The site on acylphosphatase poses a mixed chemical problem. A helix displays an exposed tryptophan and phenylalanine beside an arginine and two glutamates, and a neighbouring loop adds an aspartate and a proline. The binder, here a nanobody, meets greasy and charged surfaces within one small footprint.

Target sequence: MSDEARITAWVRGRVQGVGFRWFTRENALEIGGLTGFALNLDDGRVQVVAEGPRENCHRLLDWLRSGDTPGRVDGVTEIWDTPRGGYEGFQVR

Starting nanobody: QLQLVESGGGLVQAGGSMRLSCAASRNIIDYFLGWHRQAPGKQRELVARILEDVANYADSVKGRFTISRDNTKNTVYLQMNSLKVEDTAVYYCAATELGSSTRYWGQGTQVTVSS

Folding the sequences together gives this model.
């Protein structure tokens, strides 16, 4: 039985204008099996939505918290949900 | 369409150094660039990646390998130091177009590290 999940993460820090969304997409492509997007929010955060196998979603979340991201991540808040579908690949918005 | 050609591979003793080059057929400024490797019977794995001047590395190569780019020569480099037998693999240059998810691969160059 497939264990598919959706994660929505909000990333705080110096995360806009530093390549963060592009590295997030590249990392999602390397992990594989993930669709969704990374979006700059007006308040300076980046919103990351990913759908796919739960293990792969966890890997992306772990990377967001790893300290290996561009810029500086001061915190990540996430919610987990069932997949909604409808995404084409993993996009930068 | 972007074409990528790797060079610089070969045989090297453990503890040695080697530099790989990847020449691109056109300007690389709008590309996410990287190196991957594949040992026999194993899955291809990320080694290093770079966007502009920001680089990211696999844990197994941190502190030993350095990715760089020269936009004036349309070339990406991988400097490999303190080489280990475990680094033996075919090394592939990869490029992802920033405006799409399209990824281009080179043909690969063999790196063999002997003890």
């Amino acid at each position: 039985m497939s264990d598919e999940a959706r994660i929505t993460a909000w990333v705080r820090g110096r995360v806009q204008g530093v390549g963060f969304r592009w590295f997030t997409r590249e990392n999602a492509l390397e992990i594989g099996g993930l669709t969704g997007f990374a979006l700059n929010l007006d308040d300076g955060r980046v919103q990351v939505v990913a759908e796919g196998p739960r293990e792969n979603c966890h890997r992306l979340l772990d990377w967001l918290r790893s300290g290996d991201t561009p810029g500086r991540v001061d915190g990540v808040t996430e919610i987990w949900d069932t997949p909604r579908g409808g995404y084409e690949g993993f996009q930068v918005r | 369409q972007l074409q990528l050609v790797e060079s610089g591979g070969g045989l090297v003793q453990a503890g040695g150094s080697m530099r790989l080059s990847c020449a691109a057929s056109r300007n690389i400024i709008d590309y996410f660039l990287g190196w991957h490797r594949q040992a026999p019977g194993k899955q291809r794995e990320l080694v290093a990646r770079i966007l502009e001047d920001v680089a990211n590395y696999a844990d197994s190569v941190k502190g030993r390998f350095t990715i760089s780019r020269d936009n004036t020569k349309n070339t990406v480099y991988l400097q490999m130091n303190s080489l280990k037998v475990e680094d033996t693999a075919v090394y592939y240059c990869a490029a992802t177009e920033l405006g799409s998810s399209t990824r281009y691969w080179g043909q690969g160059t063999q790196v063999t590290v002997s003890s």

All structures here are predicted, and every binding outcome is computed from them rather than measured. Numbering is sequential along each chain and follows no antibody scheme.

In the starting design, the binder's Phe32 in CDR1 and Leu51 in CDR2 lie against target Trp22 and Phe23. CDR2 also reaches the target loop around Asp68, while CDR3 meets Trp22, Arg25, Glu26 and Glu30 on the helix. This design is the first running best, and each variant makes one edit to the running best of the moment.

Following the edit of Arg49 to Lys in CDR2, the target is predicted to be bound worse than by the running best. The arginine rests against target Glu26 and Asn27 and hydrogen-bonds to Asn27, whereas the lysine variant cannot be placed reliably. Since the charge is kept, the reach or hydrogen-bonding geometry of the guanidinium group probably matters.

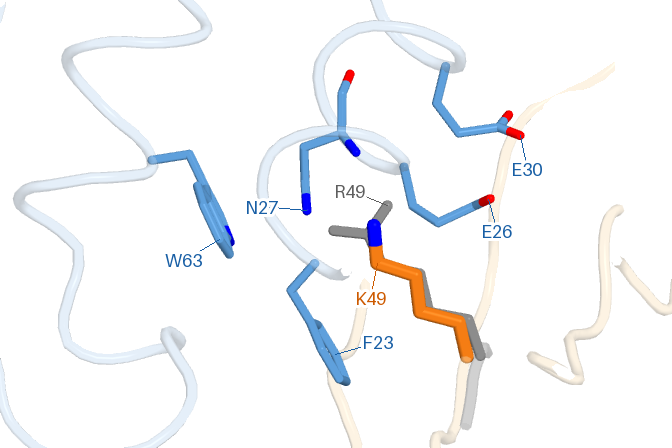
Arg49 to Lys, with the old side chain in gray, the new one in orange, and target Phe23, Glu26, Asn27, Glu30 and Trp63 in blue. Throughout, dashed lines are the polar contacts of just the one model drawn; the text follows the consensus of the predictions, so the two can differ.

Asn56 to Tyr, also in CDR2, is a predicted setback. The asparagine touches target Phe23 and hydrogen-bonds to the backbone of Asp68. With tyrosine the binding geometry is uncertain, perhaps because a large, rigid ring fits poorly between helix and loop.

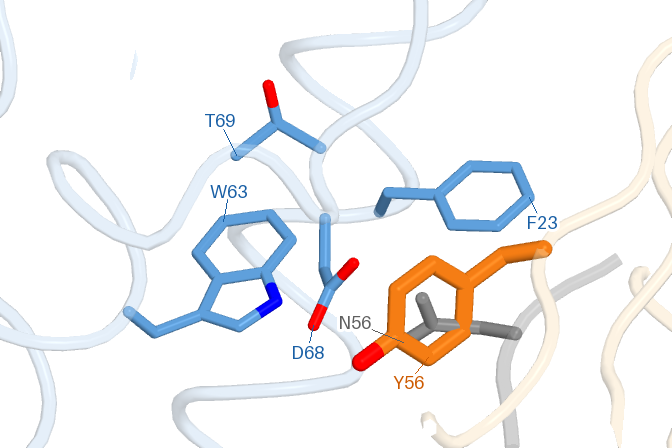
Asn56 to Tyr, near target Phe23, Trp63, Asp68 and Thr69.

Set against the running best, the Arg49 to Leu variant is expected to bind more weakly. Leucine cannot supply arginine's hydrogen bond to target Asn27, and no dependable model of the complex emerges. Together with the lysine result, this suggests that neither charge alone nor hydrocarbon bulk replaces arginine here.

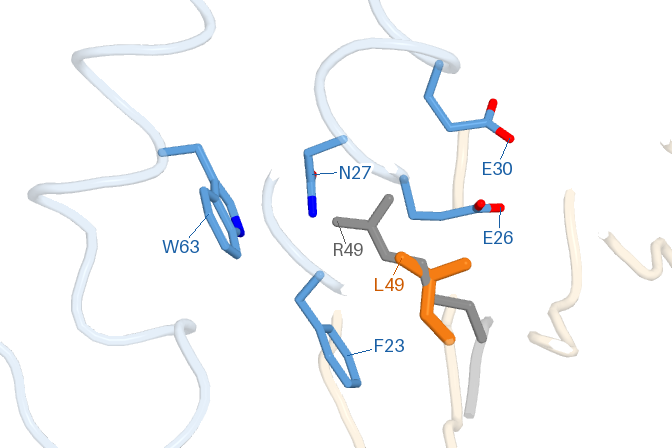
Arg49 to Leu, among target Phe23, Glu26, Asn27, Glu30 and Trp63.

The predicted affinity with Phe32 to Val in CDR1 trails far behind that of the running best. The phenyl ring spans target Trp22, Phe23 and Glu26. Valine is probably too short to cover that surface, though the variant's placement is too uncertain to show which contacts go.

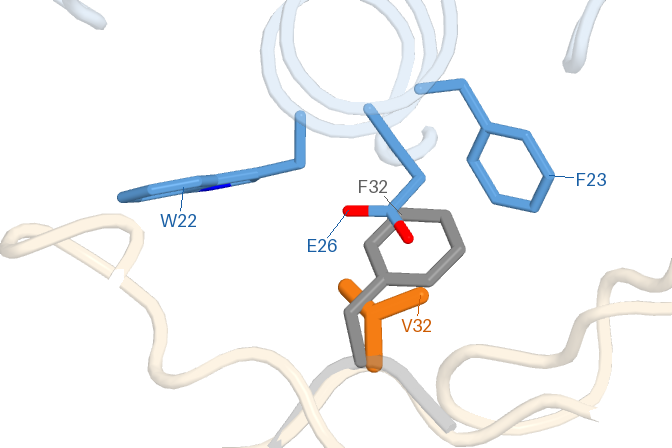
Phe32 to Val, laid onto the earlier design's pose, with target Trp22, Phe23 and Glu26.

After Arg103 to Tyr in CDR3, the target is expected to be bound far worse. The arginine forms salt bridges with target Glu26 and Glu30, one helical turn apart. A neutral phenol cannot make these ion pairs, which may be why the variant has no well-defined binding mode.

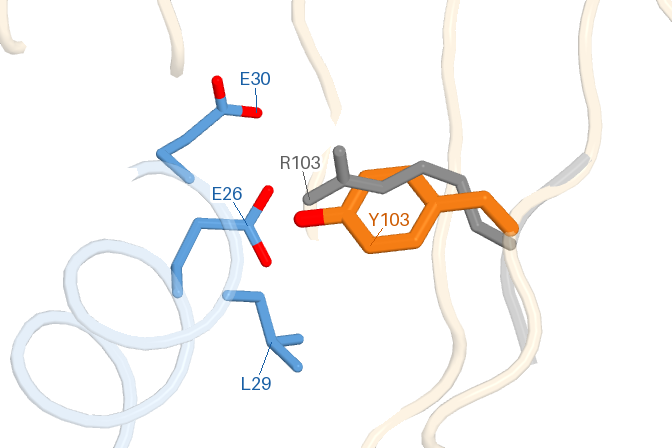
Arg103 to Tyr, overlaid on the earlier design's pose, with target Glu26, Leu29 and Glu30.

Leu51 to Thr in CDR2 is computed to be a large setback. Leucine lies against both target rings, Trp22 and Phe23, while the threonine variant yields no trustworthy arrangement. A shorter, partly polar side chain is plausibly a poor cover for this aromatic patch.

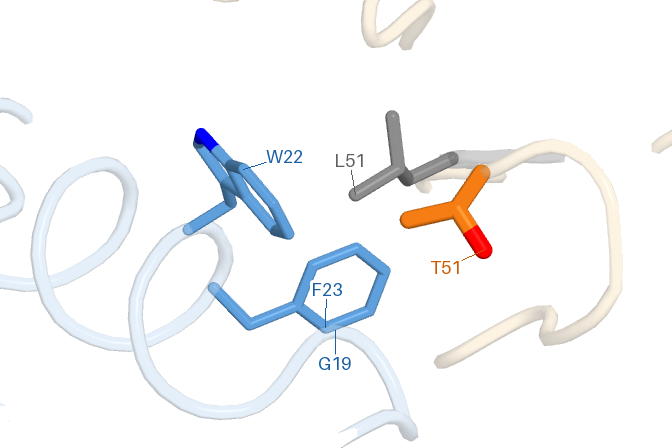
Leu51 to Thr, beside target Gly19, Trp22 and Phe23.

Compared with the running best, the Thr96 to Arg variant is predicted to bind tighter. This CDR3 threonine hydrogen-bonds to target Glu26, whereas arginine forms a salt bridge with it and lies along both Glu26 and Leu29. The new charge comes close to target Arg25, and binder Leu98 loses its backbone hydrogen bond to that residue, but the ion pair and added packing appear to outweigh these costs. The edit is carried forward.

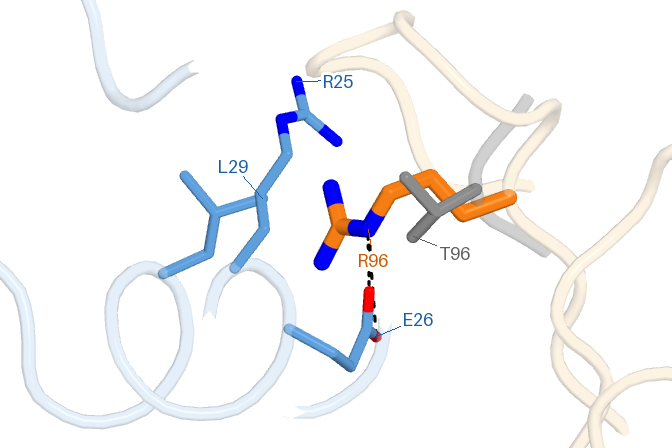
Thr96 to Arg, facing target Arg25, Glu26 and Leu29.

The modelled affinity with Asn56 to Arg exceeds that of the new running best. In that design, asparagine touches target Phe23 and hydrogen-bonds to both the backbone and side chain of Asp68. Arginine keeps the Phe23 contact and the backbone bond, packs along Asp68 and Thr69, and forms a salt bridge with Asp68. Binder Asp59 also no longer sits close to that like-charged target residue. Packing and charge may both contribute, and Arg56 joins Arg96 in the running best.

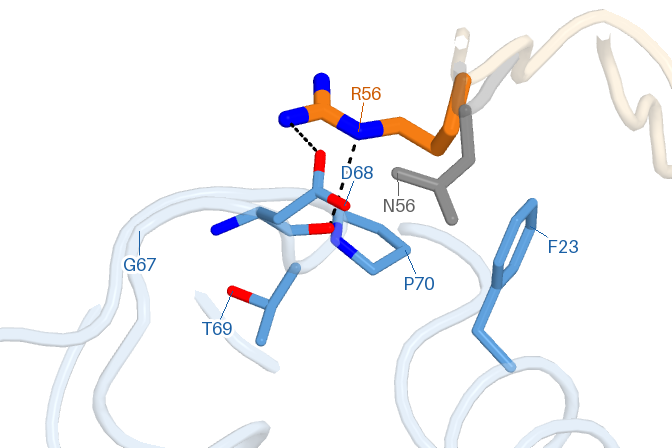
Asn56 to Arg, with target Phe23 and the loop from Gly67 to Pro70.

Following Arg56 to Leu, the target is predicted to be bound about as well as by the running best. Leucine gives up the polar bonds to target Asp68, and binder Asp59 again approaches that acid, but the new side chain fits against target Phe23, Thr69 and Pro70. Nonpolar packing apparently can stand in for the salt bridge. Arg56 stays.

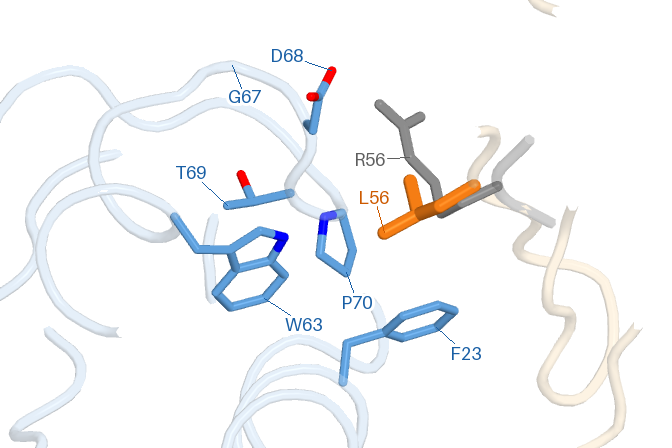
Arg56 to Leu, with target Phe23, Trp63 and Gly67 through Pro70.

Gly99 to Ser in CDR3 is a predicted improvement. Glycine only grazes target Trp22 and Arg25, and serine makes no consistent contact, so direct interactions do not explain the result. Elsewhere, binder Leu98 regains its backbone hydrogen bond to target Arg25, and binder Leu51 loses contact with target Phe23. Serine allows fewer backbone conformations than glycine and might steady the loop. Ser99 is carried forward.

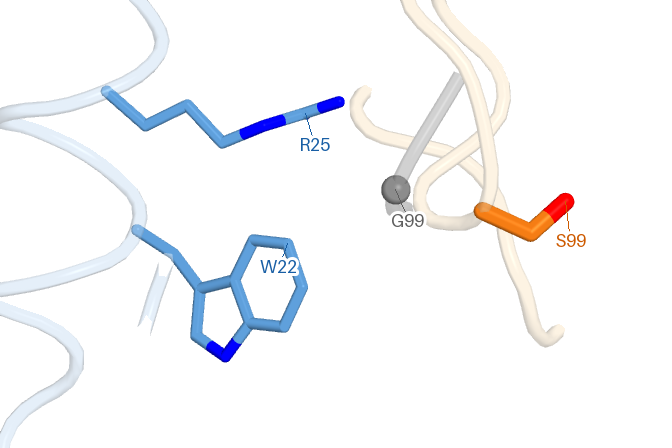
Gly99 to Ser, near target Trp22 and Arg25.

Against this running best, the Arg56 to Glu variant is expected to bind far more weakly. Glutamate still touches target Phe23 and finds a hydrogen bond to Trp63, but it forfeits arginine's salt bridge with Asp68, its bonds to the Gly67 and Asp68 backbone, and its packing along the loop. Binder Arg49 also leaves target Phe23, and binder Asp59 is back near target Asp68. Since leucine is tolerated, the likely trouble is added negative charge together with lost loop contact.

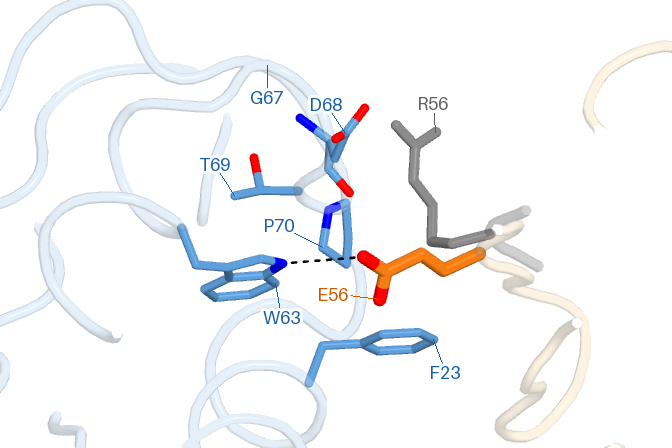
Arg56 to Glu, among target Phe23, Trp63 and Gly67 through Pro70.

The computed affinity with Leu51 to Ile roughly equals that of the running best. Leucine now touches only target Trp22, while its isomer reaches Phe23 as well. The backbone hydrogen bond to target Arg25 shifts from binder Leu98 to Glu97. Either branching pattern seems to serve at this size and hydrophobicity, and Leu51 is retained.

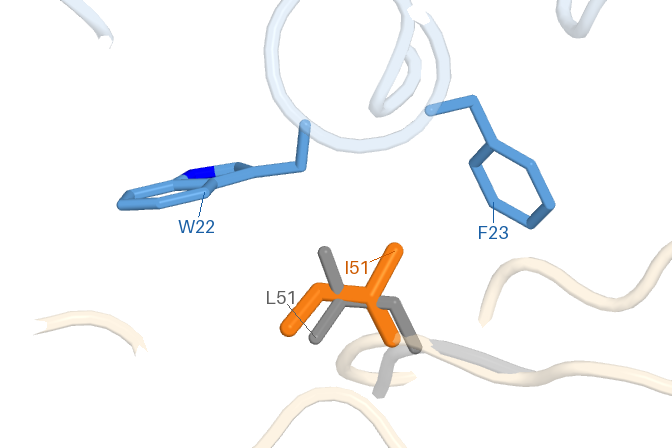
Leu51 to Ile, beside target Trp22 and Phe23.

After Arg96 to Asn, the target is predicted to be bound far worse. In the running best, this arginine pairs with both target Glu26 and Glu30 and lies against Leu29. The asparagine variant cannot be positioned with confidence. Like the original threonine, it is short and neutral, which suggests that the position rewards reach and positive charge.

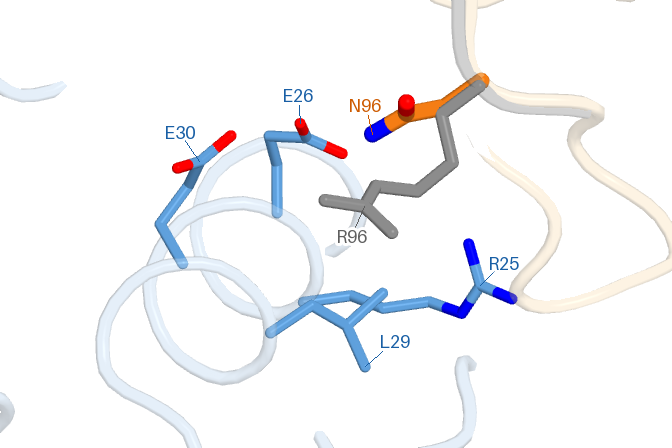
Arg96 to Asn, laid onto the earlier design's pose, with target Arg25, Glu26, Leu29 and Glu30.

Phe32 to Ile is a modelled setback. Isoleucine holds on to target Phe23 and Glu26 but loses Trp22. Around it, binder Arg49 gains a salt bridge with target Glu26 and binder Leu51 regains Phe23, while target Asp68 loses its salt bridge with binder Arg56 and has binder Asp59 close again. With so much shifting, the missing tryptophan contact is only one possible cause.

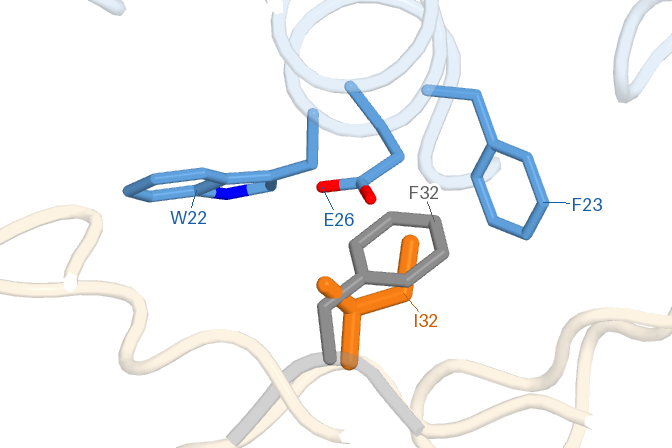
Phe32 to Ile, facing target Trp22, Phe23 and Glu26.

Relative to the running best, the Phe32 to His variant is predicted to bind far more weakly. Histidine likewise keeps target Phe23 and Glu26 and loses Trp22, so these contacts do not explain the larger drop. Its smaller, polar ring may be costlier to bury, and aromatic character alone seems insufficient.

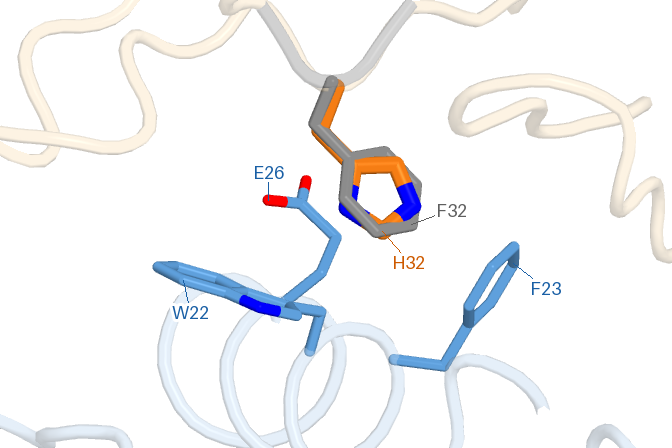
Phe32 to His, beside target Trp22, Phe23 and Glu26.

The expected affinity with Phe32 to Lys falls far below that of the running best. Lysine could in principle pair with target Glu26, but no reliable complex is found. A flexible, charged chain is probably a poor substitute for a flat ring against target Trp22 and Phe23.

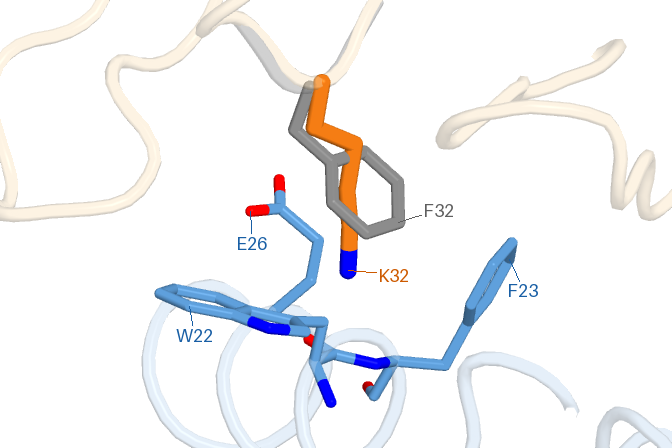
Phe32 to Lys, overlaid on the earlier design's pose, with target Trp22, Phe23 and Glu26.

Following Phe32 to Leu, the target is predicted to be bound worse. Leucine touches target Phe23 and Glu26 but misses Trp22, and binder Leu51 picks up Phe23. Leucine and isoleucine cost less than valine, histidine or lysine, suggesting that nonpolar bulk does part of phenylalanine's job.

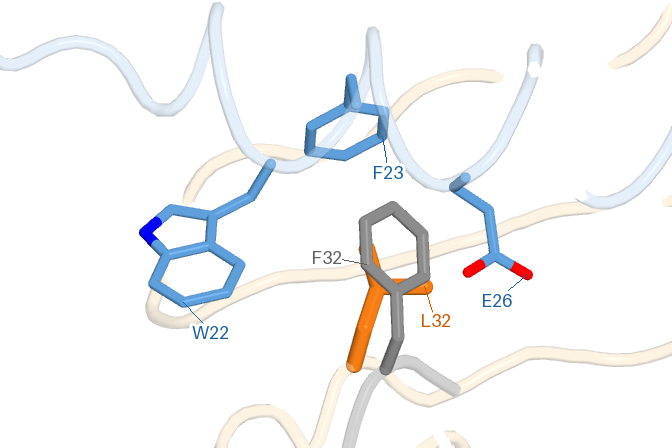
Phe32 to Leu, near target Trp22, Phe23 and Glu26.

The best design overall combines Thr96 to Arg, Asn56 to Arg and Gly99 to Ser. Its interface is modelled with confidence, and it is predicted to bind far better than the start.

Final nanobody: QLQLVESGGGLVQAGGSMRLSCAASRNIIDYFLGWHRQAPGKQRELVARILEDVARYADSVKGRFTISRDNTKNTVYLQMNSLKVEDTAVYYCAARELSSSTRYWGQGTQVTVSS

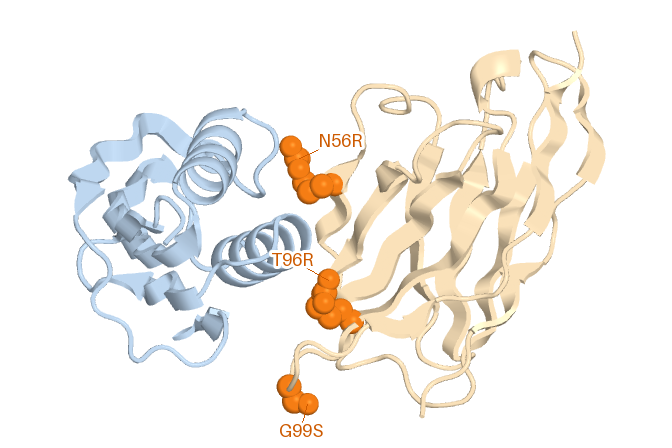
The whole final complex, with the target in pale blue, the binder in pale orange, and the side chains that differ from the start as orange spheres.

The predictions favor a binder that covers target Trp22 and Phe23 with sizeable nonpolar side chains: phenylalanine at binder position 32 and leucine or isoleucine at 51. For target Glu26 and Glu30, they favor arginines at binder positions 96 and 103. Arginine is also preferred at 49, although alternatives there are compared only in the starting design. At 56, either arginine or leucine suits the target's Asp68 loop, and at 99 serine is favored over glycine, possibly through loop shape. Binder Val54, Lys62 and Leu98 also make contacts, but no variant tests them.

The predictions weigh against small or polar side chains on the aromatic patch, neutral replacements for the arginines facing the glutamates, and an acid or a bulky ring at binder position 56.